# Shaping a nanobody against a predicted nucleotidyltransferase

The starting design is a nanobody (VHH) of 113 residues that lies against a helix and a neighbouring strand of its target, a predicted nucleotidyltransferase from Eubacteriales. All structures and changes in binding here come from computation, not measurement.

Target sequence, possibly a single domain: MVQTNAVKENINKLINDLQKKNIRVSYIVLYGSHAKGRAGKDSDIDIAVISPDFGQNPLNDSKVVYKSIFNLDIEPNFDVKTFSLEEFEKNNHYFVKEIKRTGKKIYPSV

Starting design: DVQLQASGGGSVQAGGSLRLSCVASQNIEEFQYMGWYRQVPGSQRERVALIRGSSTKKAGSVEGRFTISRDNAKNSIYLQMNNLKPEDSAVYYCRAALMGAYWGQGTQVTVSS

This is the structural model for those sequences.
Amino acid sequence: MVQTNAVKENINKLINDLQKKNIRVSYIVLYGSHAKGRAGKDSDIDIAVISPDFGQNPLNDSKVVYKSIFNLDIEPNFDVKTFSLEEFEKNNHYFVKEIKRTGKKIYPSV
Amino acid sequence: DVQLQASGGGSVQAGGSLRLSCVASQNIEEFQYMGWYRQVPGSQRERVALIRGSSTKKAGSVEGRFTISRDNAKNSIYLQMNNLKPEDSAVYYCRAALMGAYWGQGTQVTVSS
Repeated sequence: MVQTNAVKENINKLINDLQKKNIRVSYIVLYGSHAKGRAGKDSDIDIAVISPDFGQNPLNDSKVVYKSIFNLDIEPNFDVKTFSLEEFEKNNHYFVKEIKRTGKKIYPSV
Repeated sequence: DVQLQASGGGSVQAGGSLRLSCVASQNIEEFQYMGWYRQVPGSQRERVALIRGSSTKKAGSVEGRFTISRDNAKNSIYLQMNNLKPEDSAVYYCRAALMGAYWGQGTQVTVSS
């Protein structure tokens, strides 16, 4: 089970809120056990948020996204990793490679 | 690296009270938010309550009965659970958000009628 209507709605809410804060969203990638349809007792949905506006301060990038999640009252919870577009495209880091290998881009949609 | 240790679970009759504690391995002021979740066998974990600074959010099913709080000096959050009902029986988990999400081990709450 890759995603539900509730997950899609929550991702759209997150994208809209980030855009209101002038953060462009290039991709959102669903990965990990939820991307493979093998969610066990997981309560978090693993997502990567990729933005050309991220990368200068990774802690602040994470803070902005998690503040939006809290304020938007999103359920089920996301476990979020943030990447700049450049970081994601370079494919030099093991974690980025794993996200690309196992993940499914759910934004942009077709 | 972040460790969360939940405690305070137990057995209680309906109408009773319990107080759950979650102690973090680091300064909880560093987290984006913390919260309590619960899970019955065969179901997904559901949110019970969240806290970020002085702001809180609670599930509708526990409104008026549960209160989440924090104590920065003890690196802890708490869940005060009053007027407990059998449907509140679950494993309760502490969660924190920082640059990712972290889960504690659960503590069992059992409410008998």

Numbering runs sequentially along each chain, without an antibody scheme. The binder's CDR1 rests on target K63, Y66 and F70, and its CDR2 gathers around F70. CDR3 stretches from target P58 and L59 to D79, while the framework meets target D44, D73, E75 and N77.

Each step changes one binder residue in the reference, the best design so far.

## K57Y

Is a colleague right to suspect that K57Y binds more poorly than the reference? Yes, predicted binding is far weaker, and K57 stays. This CDR2 lysine lies against target F70 and D73. The variant has no reliable pose, so its contacts are unknown, but a bulky, neutral ring may be a poor substitute for a flexible positive chain beside an aspartate.

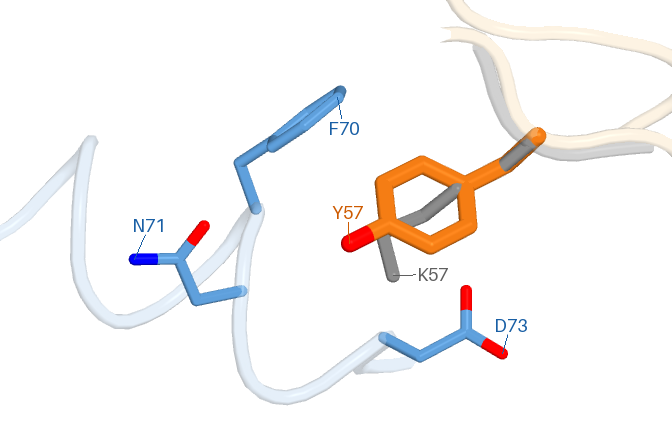
K57Y overlaid on the earlier design's pose near target F70, N71 and D73, with the old side chain gray, the new one orange and target residues blue. In every panel, a dashed line is a polar contact in that particular model; the text follows the consensus of the predictions, so the two can differ.

## S55I

What is the expected outcome of S55I? Binding likely improves, and the variant becomes the reference. Both serine and isoleucine touch target F70 from CDR2, but isoleucine offers the ring more nonpolar surface, which may explain the gain. Binder K57 also forms a salt bridge with target D73.

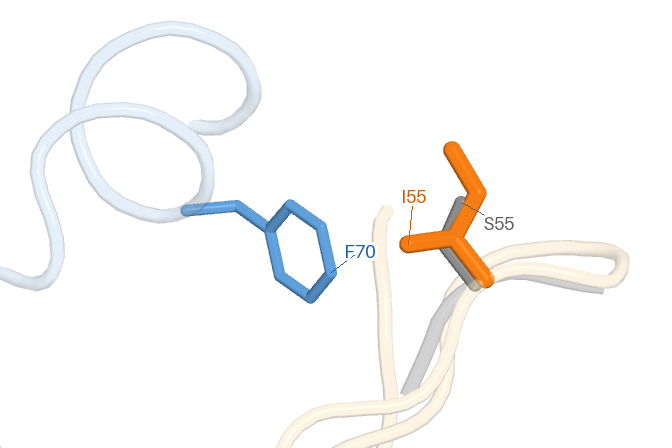
S55I beside target F70.

## L50W

Does L50W strengthen, weaken or preserve binding? It weakens it greatly, by this estimate, so L50 is kept. Tryptophan meets target F70 just as the CDR2 leucine does, and binder L98 gains contact with target L59. These contacts do not explain the loss, though the large ring may be hard to accommodate.

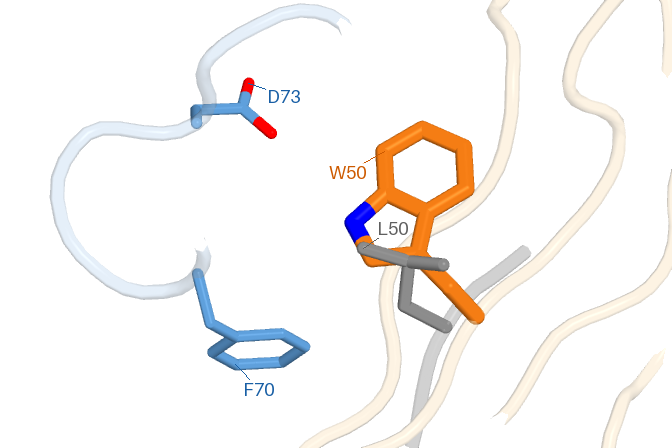
L50W with target F70 and D73.

## I51W

Would I51W tighten or loosen the grip on the target? The prediction is a looser grip, and the substitution is dropped. Either residue at this CDR2 position only grazes target F70, and binder R47 gains contact with target D73. The cost may therefore lie in how tryptophan fits within the nanobody itself.

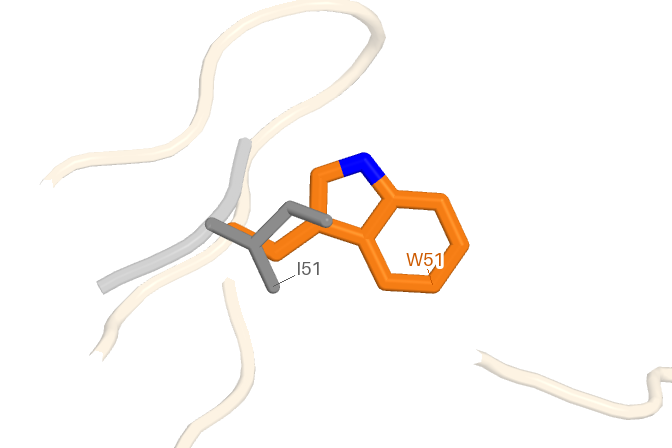
I51W, with no target residue near enough to draw.

## Q32A

Is it true that Q32A binds less well than the reference? No, it is predicted to bind more strongly and is carried forward. Alanine keeps the CDR1 glutamine's contacts with target K63 and Y66. The backbone of binder E30 gains a hydrogen bond to K63, binder R47 meets target D73, and binder K57 bonds to the backbone of target N71. A smaller side chain may let the loop settle more snugly against the helix.

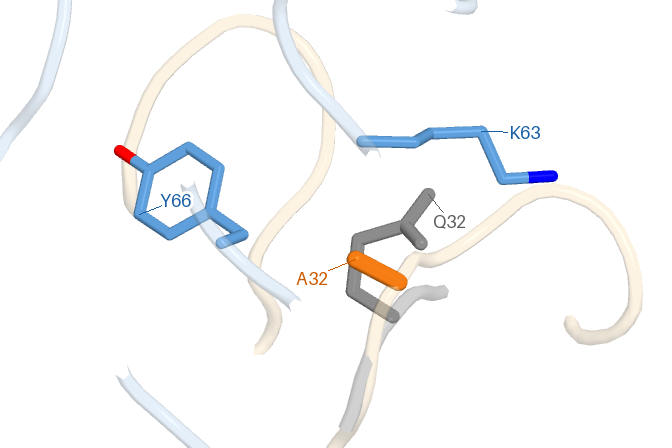
Q32A with target K63 and Y66.

## L98Y

How is L98Y expected to compare with the reference? It likely binds better, and joins S55I+Q32A in the new reference. Like leucine, this CDR3 tyrosine rests on target L59 and makes a backbone hydrogen bond to target S62. Binder G100 gains a backbone-to-backbone bond with target V80, although the links from binder R47 to D73 and binder K57 to N71 lapse. The broader ring may cover L59 better and help align the loop with the strand.

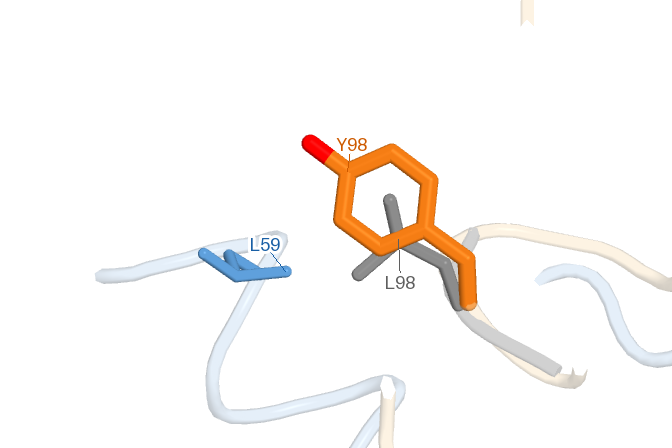
L98Y beside target L59.

## R52S

What is the best estimate for R52S? Predicted binding is preserved, and R52 stays. The CDR2 arginine touches target F70 but sits near the like charge of target K67. Serine keeps the F70 contact and hydrogen-bonds to K67. Binder K57 regains its bond to target N71, while binder G42 loses one to target K41. Relief from repulsion may be offset by the loss of a long side chain.

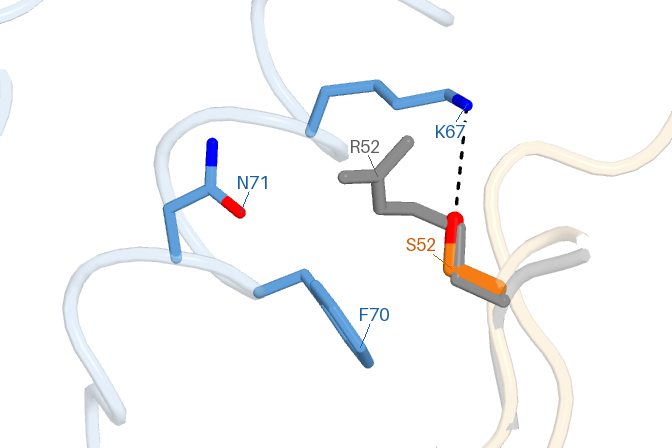
R52S with target K67, F70 and N71.

## I55M

Would I55M make the hold tighter or looser? Likely neither, so I55 remains. Methionine lies against target F70 as isoleucine does, and binder K57 bonds to the backbone of target N71. The position seems to reward nonpolar surface without demanding a particular shape.

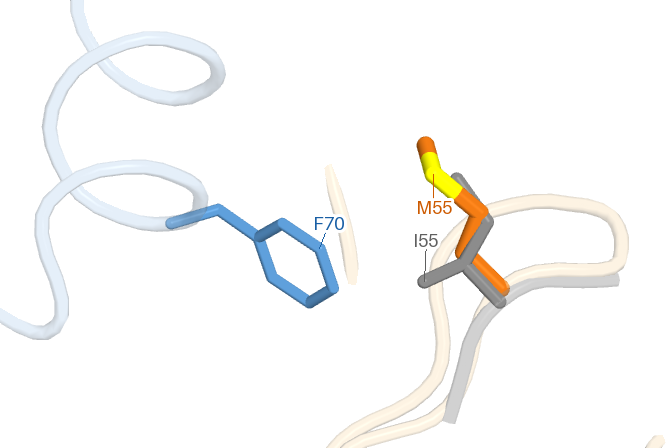
I55M beside target F70.

## E29D

Would it be fair to expect poorer binding from E29D? No, computed binding is comparable, and the reference is unchanged. This CDR1 residue hydrogen-bonds to target K63 through its backbone, before and after. Shortening the side chain preserves both that bond and the negative charge.

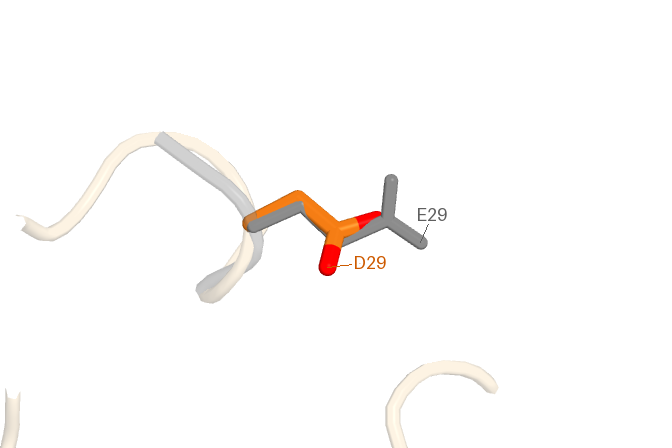
E29D, with no target residue close enough to be shown.

## E30D

What outcome is expected of E30D? Binding is likely comparable to the reference, which keeps E30. This neighbouring CDR1 residue also holds target K63 through its backbone, so side-chain length probably matters little. Binder K57 picks up its bond to target N71, with no evident benefit.

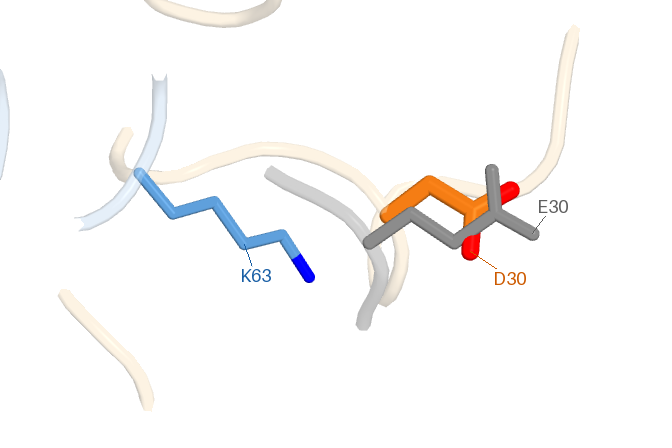
E30D beside target K63.

## G53D

Is G53D likely to strengthen, weaken or preserve binding? It preserves it, by this estimate, and is not adopted. Neither glycine nor aspartate makes a consistent target contact from this CDR2 position, so the added charge appears to find no partner.

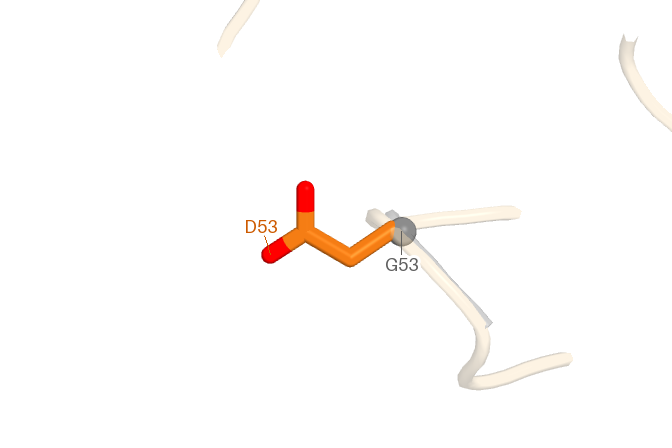
G53D, with no target residue within drawing range.

## L50F

Does L50F tighten the grip or loosen it? It loosens it sharply in the prediction, and leucine stays. The contact with target F70 might seem to invite an aromatic partner, but the variant yields no dependable pose. Together with L50W, this suggests that the space suits leucine much better than a rigid ring.

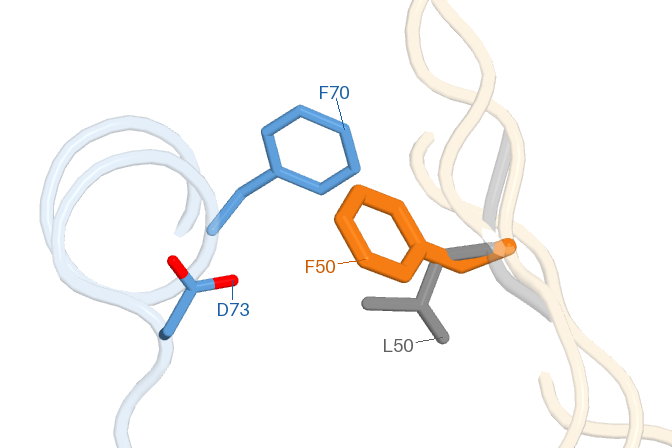
L50F superposed on the earlier design's pose, with target F70 and D73.

## A101K

Is a colleague correct that A101K binds worse than the reference? Yes, far worse as modelled, so A101 is retained. This CDR3 alanine touches target D79 and makes backbone hydrogen bonds to target Y66 and D79. Lysine keeps the D79 contacts and adds a salt bridge with target D42, while binder R52 bonds to target N71.

However, the bond to Y66 disappears, as do those from binder G100 to target Y66 and V80 and from binder R95 to target F78. The long side chain probably disturbs a close backbone fit that is worth more than the new charge pair.

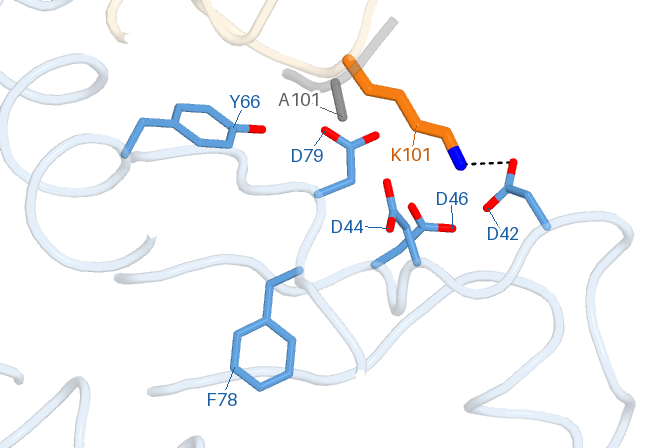
A101K among target D42, D44, D46, Y66, F78 and D79.

## M99N

Where is M99N expected to stand against the reference? Likely about level, and M99 is kept. The CDR3 methionine covers target P58 and L59, whereas asparagine reaches only L59. The backbone bonds from binder Y98 to target S62 and from binder G100 to target V80 also go. The contacts do not explain why this costs so little.

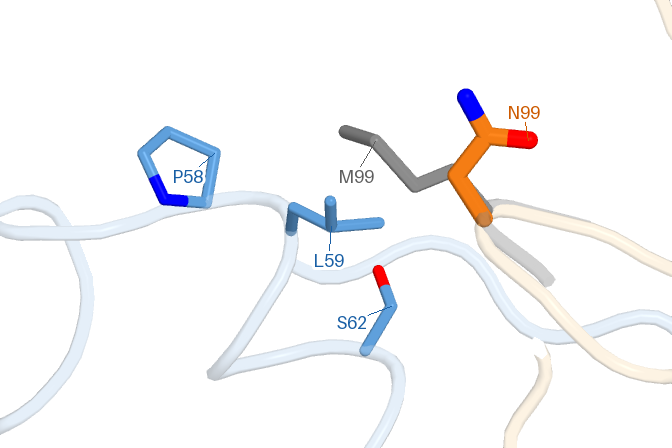
M99N with target P58, L59 and S62.

## F31I

What does the estimate say about F31I? Binding is preserved, and the reference stands. The CDR1 phenylalanine only brushes target K63, and isoleucine has no lasting contact. Binder E30 loses its backbone bond to K63, which suggests that neither this bond nor the ring is essential.

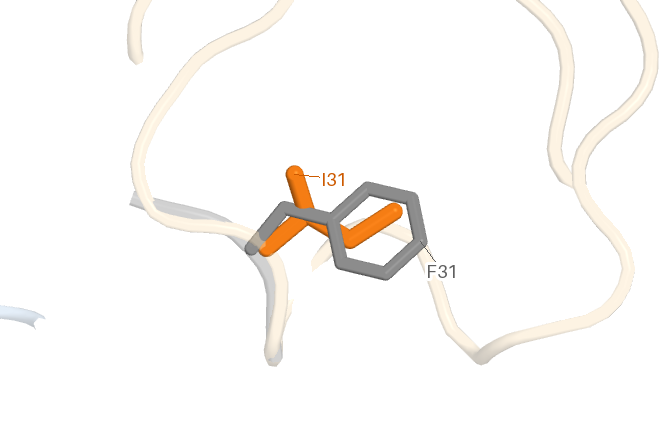
F31I, with no target residue near enough to appear.

## A97P

Would A97P firm up or relax the grip? The modelled grip is weaker, so A97 stays. Both residues meet target Y66 from CDR3, and with proline, binder M99 gains contact and a backbone bond with target S62. Yet binder Y98 loses its own bond to S62, and binder E30 and A32 let go of target K63. Proline's constrained backbone may reshape CDR3 and unsettle CDR1.

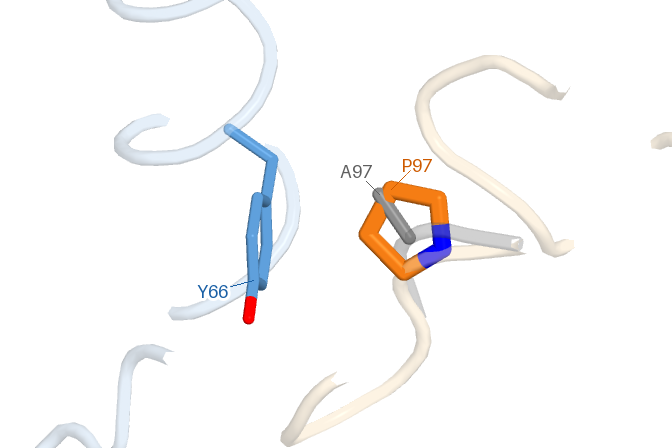
A97P beside target Y66.

## R52I

Is it true that R52I binds more poorly than the reference? Yes, predicted binding falls steeply, and the substitution is rejected. Isoleucine removes the like-charge pairing and touches target K67 and F70, but binder K57 stops packing against target D73 and binder Y98 loses its bond to target S62. Since serine is tolerated, losing the positive charge alone is an unlikely cause. A branched, nonpolar side chain may fit badly beside K67.

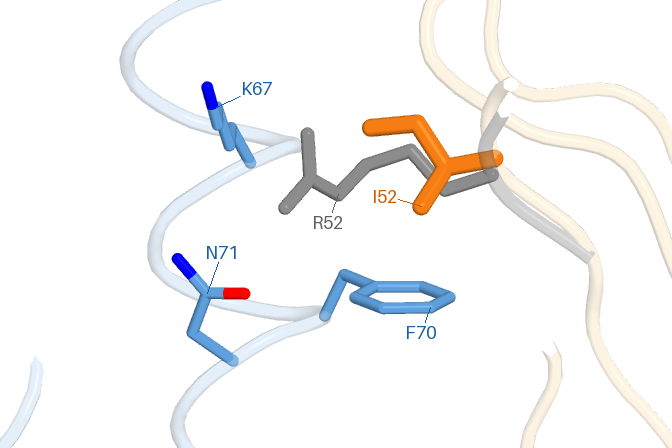
R52I with target K67, F70 and N71.

## What the target wants from a binder

The best design overall is Q32A+S55I+L98Y. It has a confidently modelled interface and is predicted to bind far better than the start.

Final design: DVQLQASGGGSVQAGGSLRLSCVASQNIEEFAYMGWYRQVPGSQRERVALIRGSITKKAGSVEGRFTISRDNAKNSIYLQMNNLKPEDSAVYYCRAAYMGAYWGQGTQVTVSS

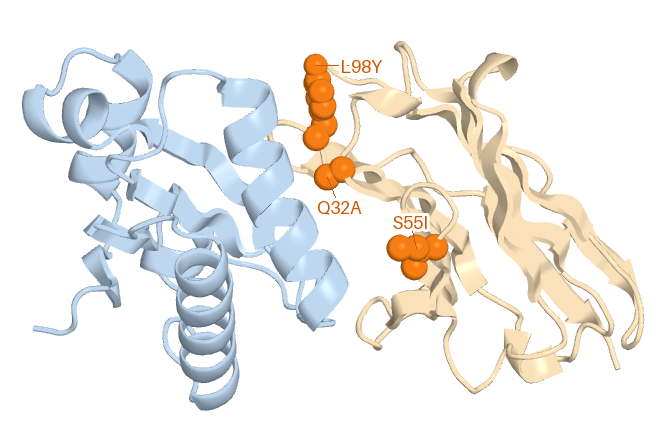
The final complex, with the target pale blue, the binder pale orange and the side chains that differ from the start as orange spheres.

Around target F70, the predictions favor leucine at binder position 50, isoleucine or methionine at 55, and a lysine at 57 that also reaches target D73. Position 52 accepts polar arginine or serine. Near target Y66, they favor alanine at binder 32, 97 and 101, which may let the loops lie close. Tyrosine suits position 98, against target L59.

The framework adds salt bridges from binder R47 to target D73 and E75 and from binder R95 to target D44, with hydrogen bonds from binder Y37 and W103, though these residues go untested. Positions 29, 30, 31, 53 and 99 tolerate the substitutions tried.

The predictions argue against aromatic rings at binder 50, 51 and 57, isoleucine at 52, proline at 97 and lysine at 101. On this surface they favor a close fit, and an added contact or salt bridge does not by itself make a better design.